The target was a phosphotriesterase-related protein from Actinomycetota.

Target sequence: MNRRLPTGLVDTHVHTAPDVIPRLMTDSQLAAAVDAAGYRAVVLKSHHTVTAARATMAQEHAVDAQILGGAVLNVQATGGINPHAVDTALRLGGRVIWMPTITAANQVRHAAEKGITSGNLQRLGRIEGPGLSVLDDEGRPTADVCRVLDLVAAAGATLATGHIGPAEIMQVVPEARRRGVPNVLVTHPEHSCVGLGLDDQLELAGLGGVWFERVFAVTLPTSDEVPLQSIAEAIRTVGVDSTVMATDFGQAHNVSPVVGLQQYVDAMRDRGFSQADIEAMTVHNPSEALALDAPARAAEAGT

Starting minibinder sequence: HDRDDERREELRQLLQALRAIGADSDDAEELIELLEEALDSGEDIDAASSSKYKKLIKAAQKFIKEYNEFNS

Co-folded model of the target and the binder:
Amino acid sequence: MNRRLPTGLVDTHVHTAPDVIPRLMTDSQLAAAVDAAGYRAVVLKSHHTVTAARATMAQEHAVDAQILGGAVLNVQATGGINPHAVDTALRLGGRVIWMPTITAANQVRHAAEKGITSGNLQRLGRIEGPGLSVLDDEGRPTADVCRVLDLVAAAGATLATGHIGPAEIMQVVPEARRRGVPNVLVTHPEHSCVGLGLDDQLELAGLGGVWFERVFAVTLPTSDEVPLQSIAEAIRTVGVDSTVMATDFGQAHNVSPVVGLQQYVDAMRDRGFSQADIEAMTVHNPSEALALDAPARAAEAGT
Amino acid sequence: HDRDDERREELRQLLQALRAIGADSDDAEELIELLEEALDSGEDIDAASSSKYKKLIKAAQKFIKEYNEFNS
Repeated sequence: MNRRLPTGLVDTHVHTAPDVIPRLMTDSQLAAAVDAAGYRAVVLKSHHTVTAARATMAQEHAVDAQILGGAVLNVQATGGINPHAVDTALRLGGRVIWMPTITAANQVRHAAEKGITSGNLQRLGRIEGPGLSVLDDEGRPTADVCRVLDLVAAAGATLATGHIGPAEIMQVVPEARRRGVPNVLVTHPEHSCVGLGLDDQLELAGLGGVWFERVFAVTLPTSDEVPLQSIAEAIRTVGVDSTVMATDFGQAHNVSPVVGLQQYVDAMRDRGFSQADIEAMTVHNPSEALALDAPARAAEAGT
Repeated sequence: HDRDDERREELRQLLQALRAIGADSDDAEELIELLEEALDSGEDIDAASSSKYKKLIKAAQKFIKEYNEFNS
């Protein structure tokens, strides 16, 4: 029984301070922790700030691990779906550009359906209006989305789907691949705000260059309580080769992301995944999804 | 016994999460106070007396889940 984590782990989804809400760790603290644990890389995500420059500064605290960031296309972070903010984030070394999350029209609709109201949202900021649509009236990616896709493709960066809904995912992901975006991360398809069904995941997997970021956080009692067995079944149905295991940790009440990823790996080992499967999902697939073996294109292009 | 200990640990984890969030809402403060009272009471919080503690656990979980909805 292999109890050791693989060497060269990659966590594609961690929230850190500074943020508008408390976070367990700062950028610098996470950088030092993952470096000491022998990670290959970690990706800093924020709903409210661009993390591209934050990751560059946090890199000073990691000798071997790459500390990566990007931009989430929320009203608060970038003014919405903003190609100028994307261009800047990519020139700053941003590796991941996420479609909207907290300001996605899908997220606003999902929150309304759940009856989420004012009291709990004071610390999350206001959500005004219907949120950001990534599709036009004809059901196609908007002109601004397409400009973002072209910028991401030119930089050789990764597009992540954030909290857009299934219909939006099924339009945006094929368009990103057609425009030459080399890697697409489908953000936590098991989370109730996303809820991408397995048949759609299978269809997207057939495109190549598409990975499903299955996060540990959705299994917690403080989240959707998705059974770990359901995640194991999704991996077997859609494929180990297209799965990225990540934490989506960083809440002040979480254990550290390093501890969390260990727990998640142990849970998948208990469900019969081999060491090679674990290495694929925690090292090789996320390394490919982030193009970690590719030359740095953004710095050359920005000169 | 094991069931009561498990429930107490659940209450402690919820209390710890609410404190760590640092929510400055009246709802969060009320939940914190009720959880503190439950843990301090020494009552058996297992199934026999469980209706009020099940409601408290559910309310605390609901608050935290709604908070987490926007932070994943």

All structures and outcomes described here came from computed predictions, and none was measured in an experiment.

## Variant 1: position 71

Changing binder asparagine 71 to glutamine left predicted affinity about the same. Asn71, in the C-terminal loop, had rested against target Ile21. The longer glutamine kept that contact, reached target Gln251 and hydrogen-bonded to Arg23, while its backbone bonded to target His15 and His47. Binder Ser72 also gained contacts, although Asn68 lost its packing against target Gln251. A richer hydrogen-bond network thus brought no clear benefit, and the starting design remained the reference, the running best on which each new variant was built and judged.

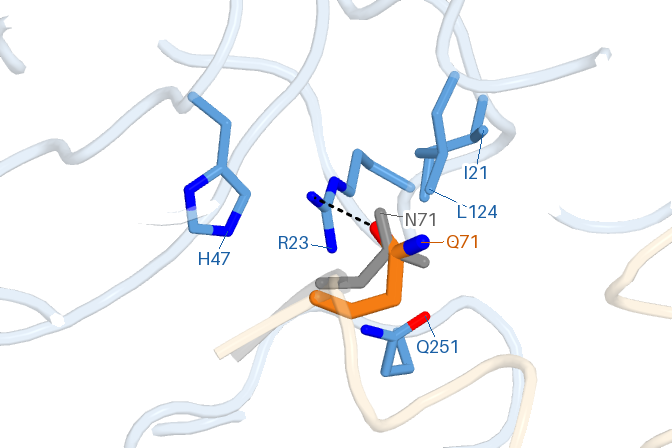
Asparagine 71 to glutamine, with the old side chain in gray, the new one in orange and target residues, including Ile21, Arg23 and Gln251, in blue. In every panel, a dashed line is a polar contact in that particular model; a bond that most other predictions lack is treated as absent in the text.

## Variant 2: position 68

With the substitution of asparagine 68 to arginine, predicted affinity fell. From the binder's third helix, Asn68 had hydrogen-bonded to target Gln251, His253 and the backbone of Thr222. The arginine variant could not be placed reliably, so its contacts were unknown. A long, positive side chain may have been hard to fit where a compact amide had sat. The reference kept Asn68.

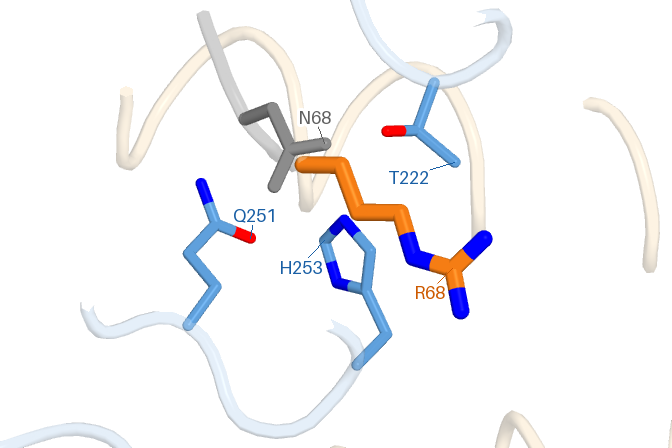
Asparagine 68 to arginine, shown with target Thr222, Gln251 and His253.

## Variant 3: position 70

The predicted effect of phenylalanine 70 to histidine, in the binder's terminal loop, was negative. Phe70 had lain against a largely nonpolar patch of the target formed by Ile102, Gln107, Ala111, Ile116, Leu121 and Leu124, with its backbone bonded to target His47. No dependable arrangement emerged for histidine. Its polar ring plausibly suited those surroundings less well, and the substitution was dropped.

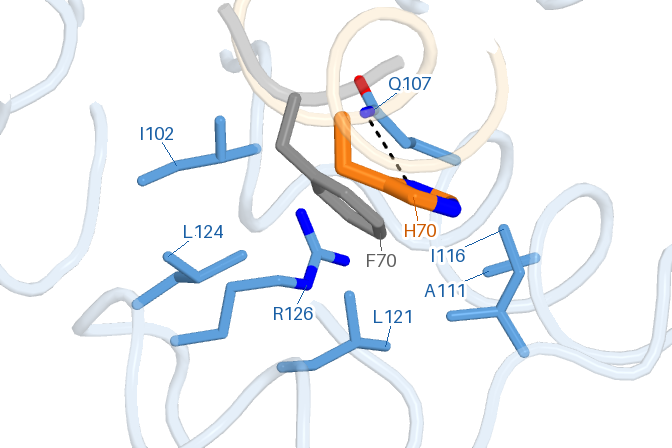
Phenylalanine 70 to histidine, with target residues including Ile102, Ile116, Leu121 and Leu124.

## Variant 4: position 70

Changing phenylalanine 70 to glycine raised predicted affinity. Glycine gave up all the ring's packing and kept only the backbone hydrogen bond to target His47. Nearby, binder Asn71 gained a hydrogen bond to target Arg23, and the Ser72 backbone gained one to target Lys45. Binder Glu69 was no longer close to the like-charged target Asp224. There were costs too: binder Lys65 lost its salt bridge to target Glu225 and approached target Lys114, and binder Asn68 lost its bond to target His253.

Glycine permits backbone angles that both phenylalanine and histidine disfavor, which may have let the loop settle more comfortably. This variant became the reference.

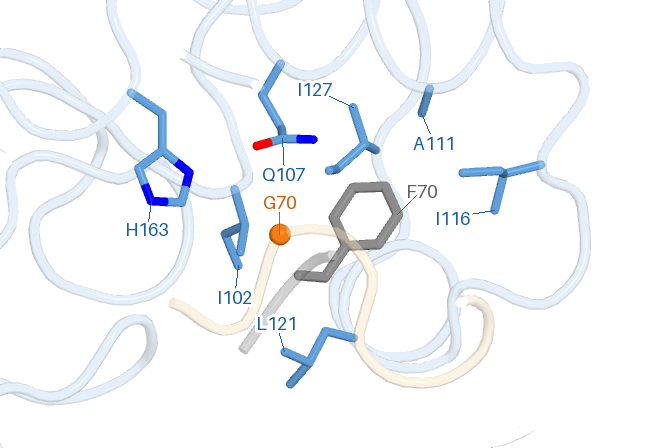
Phenylalanine 70 to glycine, with target residues including Ile102, Gln107, Ile116 and Leu121.

## Variant 5: position 16

Glutamine 16 to arginine, in the binder's first helix, had a neutral predicted effect. Gln16 had made no consistent contact, whereas arginine leaned on target His253. Binder Gln61 and Lys65 picked up polar interactions with target Glu225, but binder Asn68 stopped packing against target Gln251. These rearrangements added up to no clear advantage, and Gln16 stayed.

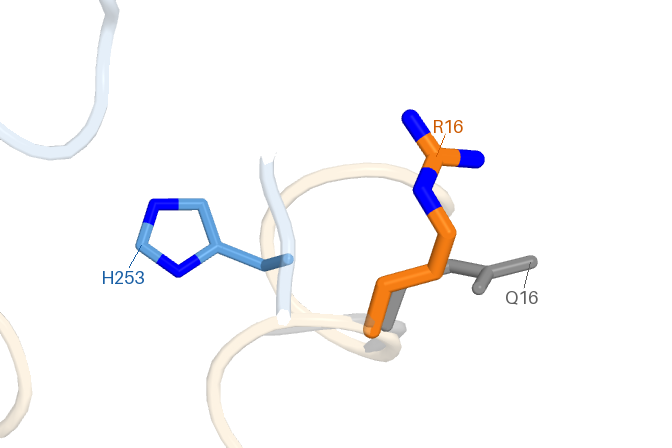
Glutamine 16 to arginine near target His253, with the old binder superimposed on the new pose.

## Variant 6: position 64

Predicted affinity fell sharply on changing isoleucine 64 to aspartate. Ile64, in the binder's third helix, had pressed against target Thr222, and the aspartate variant gave no trustworthy model of the complex. A likely reason was that aspartate removed nonpolar surface and introduced a charge, which is costly to shield from water without a partner. The reference retained Ile64.

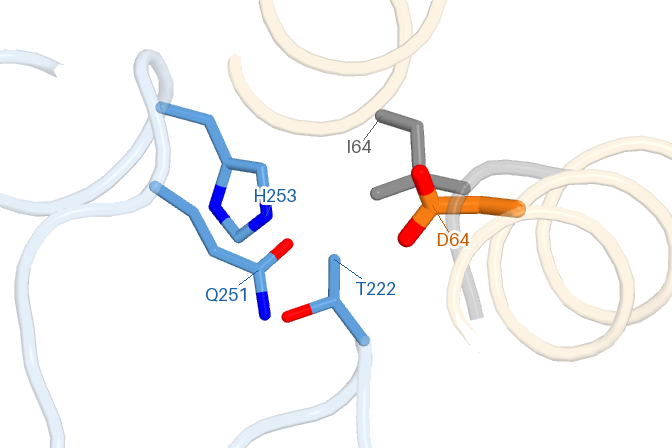
Isoleucine 64 to aspartate, shown with target Thr222, Gln251 and His253.

## Variant 7: position 61

Glutamine 61 to arginine made little difference to predicted affinity. On the binder's third helix, Gln61 had lain against target Pro221 and Thr222. Arginine exchanged that packing for a salt bridge with target Glu225. Water competes for charged groups, so the new pair may have been worth no more than the contacts it replaced. The reference was unchanged.

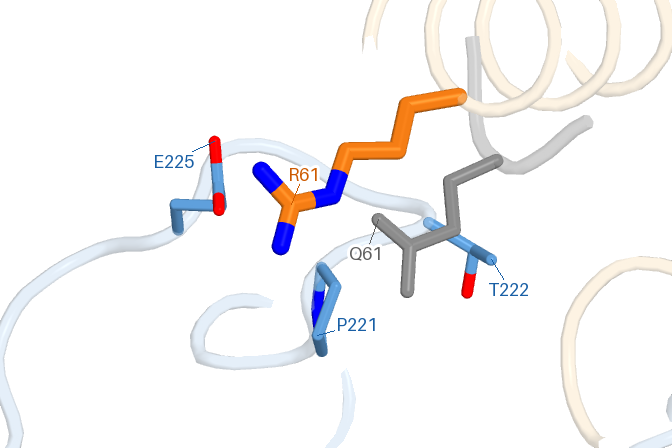
Glutamine 61 to arginine beside target Pro221, Thr222 and Glu225.

## Variant 8: position 68

Predicted affinity held steady with asparagine 68 to aspartate. Binder Asn68 had both touched and hydrogen-bonded to target Gln251, while aspartate bonded to target His253 instead. Unlike arginine, aspartate is close to asparagine in size, which probably helped the site tolerate it. It was not carried forward.

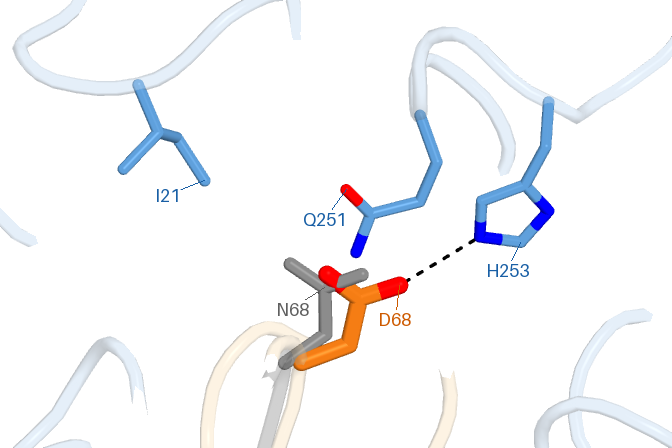
Asparagine 68 to aspartate, with target Ile21, Gln251 and His253.

## Variant 9: position 17

The substitution of alanine 17 to glycine produced a large rise in predicted affinity. Ala17, in the binder's first helix, had sat against target His253, whereas glycine only grazed target Ala252 and His253. Meanwhile, binder Gln16 gained a hydrogen bond to the backbone of target Ala252, and binder Asn71 gained packing against target Ile21.

Glycine usually destabilizes a helix, but here removing a methyl group may have allowed a better seating against the target. This variant, carrying Gly17 and Gly70, became the reference.

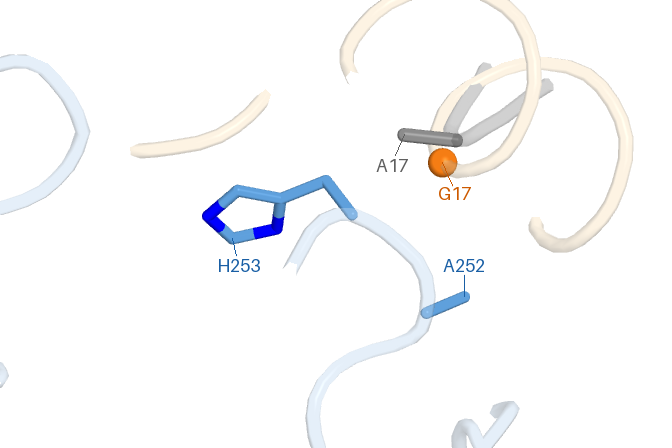
Alanine 17 to glycine opposite target Ala252 and His253.

## Variant 10: position 13

Shortening glutamine 13 to asparagine had no appreciable predicted effect. From the binder's first helix, either amide only brushed target His253 and Val255, suggesting a peripheral position with little to gain or lose from this change. The reference kept Gln13.

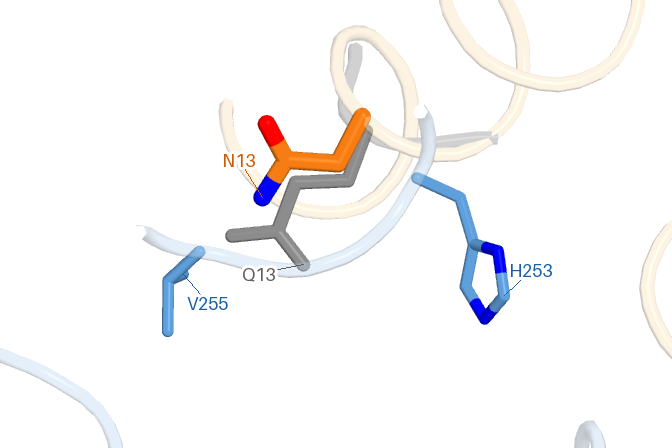
Glutamine 13 to asparagine near target His253 and Val255.

## Variant 11: position 68

Asparagine 68 to aspartate, now in a binder containing Gly17, again left predicted affinity about level. The hydrogen bond and packing with target Gln251 gave way to faint contact with Gln251 and His253, and binder Glu69 lost its salt bridge to target Lys114. Those interactions were apparently dispensable in this setting. Asn68 stayed in the reference.

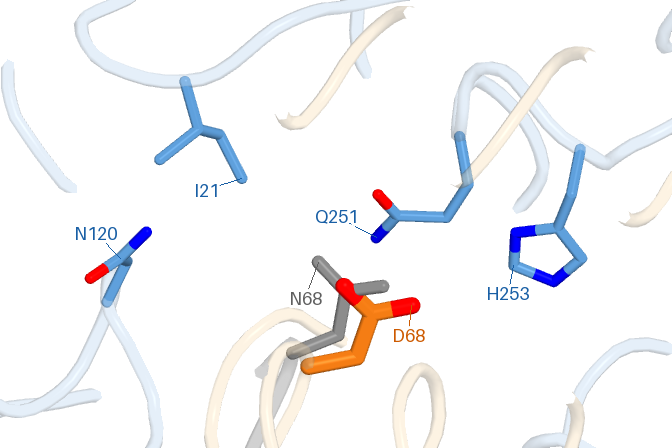
Asparagine 68 to aspartate, with target Ile21, Asn120, Gln251 and His253.

## Variant 12: positions 68 and 72

Together, asparagine 68 to threonine and serine 72 to histidine had a neutral predicted effect. Threonine preserved the packing against target Gln251 but not the hydrogen bond. Ser72, the binder's last residue, had bonded through its backbone to target Lys45, His47 and His163, and through its side chain to His163 and His188. Histidine made backbone bonds to target His15, Lys45 and His47, nestled against His163, His188 and His191, and hydrogen-bonded to His191. Elsewhere, binder Asp24 lost its salt bridge to target Arg123.

The site seemed to have room for a larger terminal residue, although opposing effects of the two substitutions could have cancelled. Neither was kept.

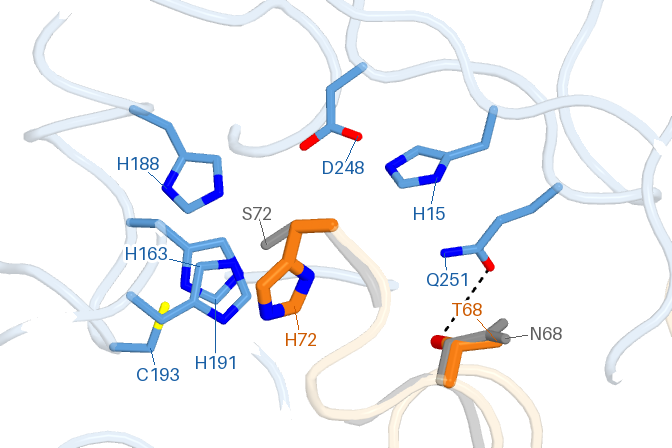
Asparagine 68 to threonine and serine 72 to histidine, with target residues including His163, His188, His191 and Gln251.

## Variant 13: positions 69 and 71

When glutamate 69 to alanine was combined with asparagine 71 to aspartate, predicted affinity rose. In the binder's loop, Glu69 had hydrogen-bonded to target Gln107, paired with Lys114 and touched Ile116 and Leu121. Alanine retained only the Ile116 contact and added a backbone-to-backbone hydrogen bond with target Asn120. Binder Lys65 also ceased to lie near the like-charged target Lys114.

At position 71, aspartate turned the hydrogen bond with target Arg23 into a salt bridge, stayed against target Ile21 and hydrogen-bonded to His47 and Gln251. In effect, a negative charge moved along the loop, perhaps to a better partner, but neither substitution could be credited alone. Both entered the new reference.

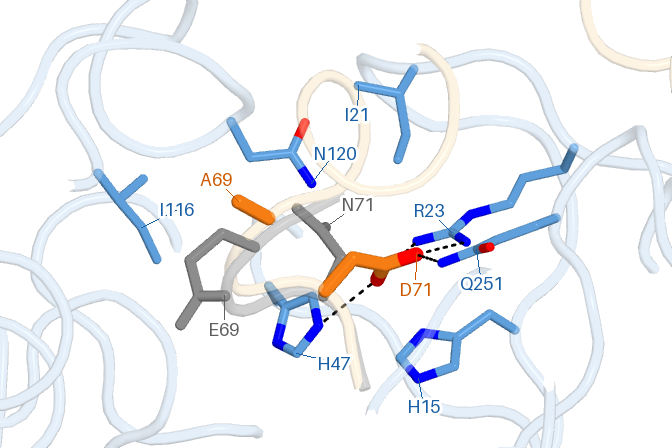
Glutamate 69 to alanine and asparagine 71 to aspartate, with target residues including Arg23, His47, Ile116 and Asn120.

## Variant 14: positions 67 and 68

Pairing tyrosine 67 to leucine with asparagine 68 to aspartate lowered predicted affinity. Near the end of the binder's third helix, Tyr67 had rested against target Pro22 and Arg123, with its backbone bonded to that of target Asn120. Leucine kept only the Arg123 contact. Binder Asp68 still touched target Gln251 but traded the hydrogen bond for a salt bridge to Arg123. Even with a new backbone bond from binder Asp71 to target Gln251, the gains apparently failed to cover the losses, and the pair was set aside.

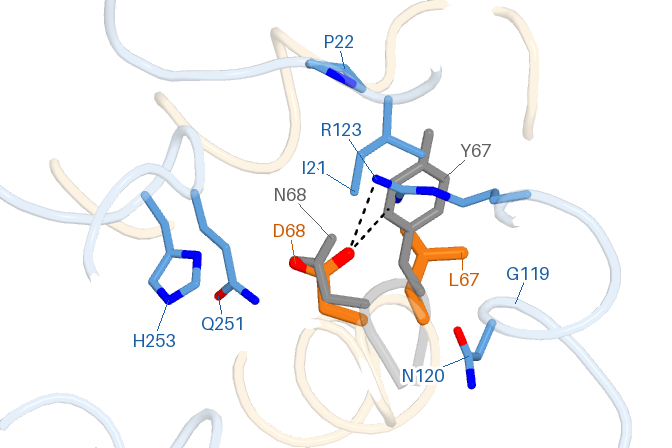
Tyrosine 67 to leucine and asparagine 68 to aspartate, with target residues including Pro22, Asn120, Arg123 and Gln251.

## Variant 15: position 67

On its own, tyrosine 67 to leucine also had a negative predicted effect. Leucine touched target Arg123 and bonded to it through the backbone, but the contacts of this position with target Pro22 and Asn120 were again missing. New hydrogen bonds from binder Glu66, Asn68 and Asp71 did not compensate. Leucine was therefore sufficient for a decline, possibly because it lacked the reach and flat face of tyrosine. The reference kept Tyr67.

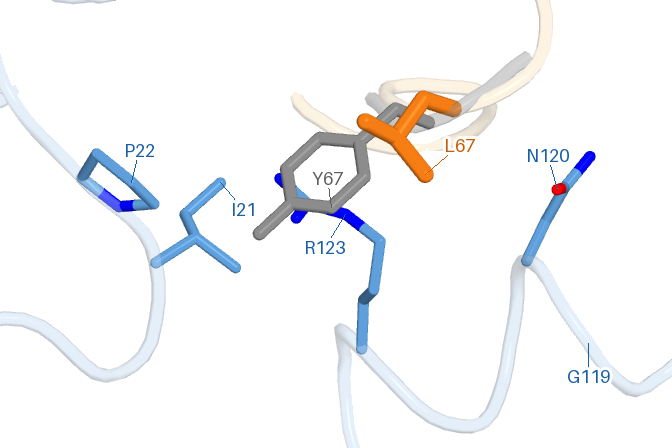
Tyrosine 67 to leucine, with target residues including Pro22, Asn120 and Arg123.

## Variant 16: position 13

Repeated in the binder carrying Ala69 and Asp71, glutamine 13 to asparagine left predicted affinity essentially unchanged. As before, both side chains made only glancing contact with target His253 and Val255, and the reference stood.

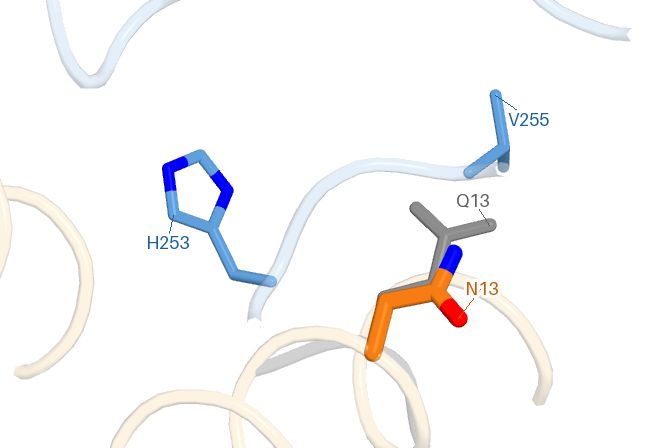
Glutamine 13 to asparagine, shown with target His253 and Val255.

## Variant 17: positions 20 and 67

With alanine 20 to glutamate and tyrosine 67 to tryptophan, predicted affinity fell. In the binder's first helix, Glu20 touched target Pro22 as alanine had. Tryptophan kept the backbone bond to target Asn120 but lay against Gly119 and Asn120 instead of Pro22 and Arg123. Binder Asn68 lost its hydrogen bond to target Gln251, and binder Asp71 lost contact with target Ile21. The larger ring may have disturbed its neighbors, though a cost from the new charge could not be excluded. Neither substitution was retained.

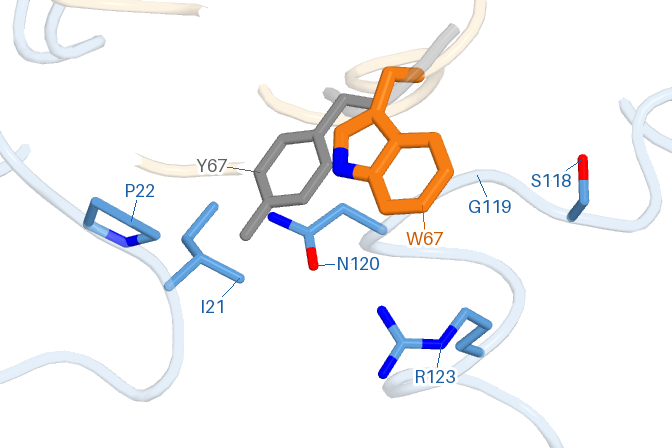
Tyrosine 67 to tryptophan, with target residues including Pro22, Gly119, Asn120 and Arg123.

## The final design and what the target favored

Variant 13 was the best design overall. It combined alanine 17 to glycine, glutamate 69 to alanine, phenylalanine 70 to glycine and asparagine 71 to aspartate. Its predicted affinity was far above that of the start, and its interface was modelled with confidence.

Final sequence: HDRDDERREELRQLLQGLRAIGADSDDAEELIELLEEALDSGEDIDAASSSKYKKLIKAAQKFIKEYNAGDS

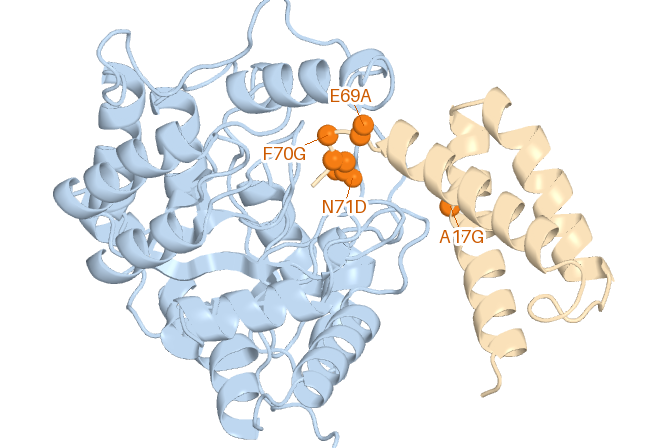
The whole final complex, with the target in pale blue, the binder in pale orange and side chains that differ from the start as orange spheres.

The predictions favored small residues at two separate places on the binder: glycine at 17, facing target Ala252 and His253, and glycine at 70 in the terminal loop. In that loop they also favored alanine at 69 together with an acidic residue at 71, which paired with target Arg23. Binder Ser72 completed the polar network around target Lys45 and the nearby histidines.

On the third helix, the predictions favored keeping nonpolar Ile64 against target Thr222 and His253, and the ring of Tyr67 against target Pro22 and Arg123. Binder position 68, beside target Gln251, accepted compact polar side chains, while the substitutions tried at 13, 16 and 61 mattered little.

The choices to avoid, by these predictions, were aspartate at 64 above all, then leucine at 67, arginine at 68, histidine at 70, and the combination of glutamate at 20 with tryptophan at 67.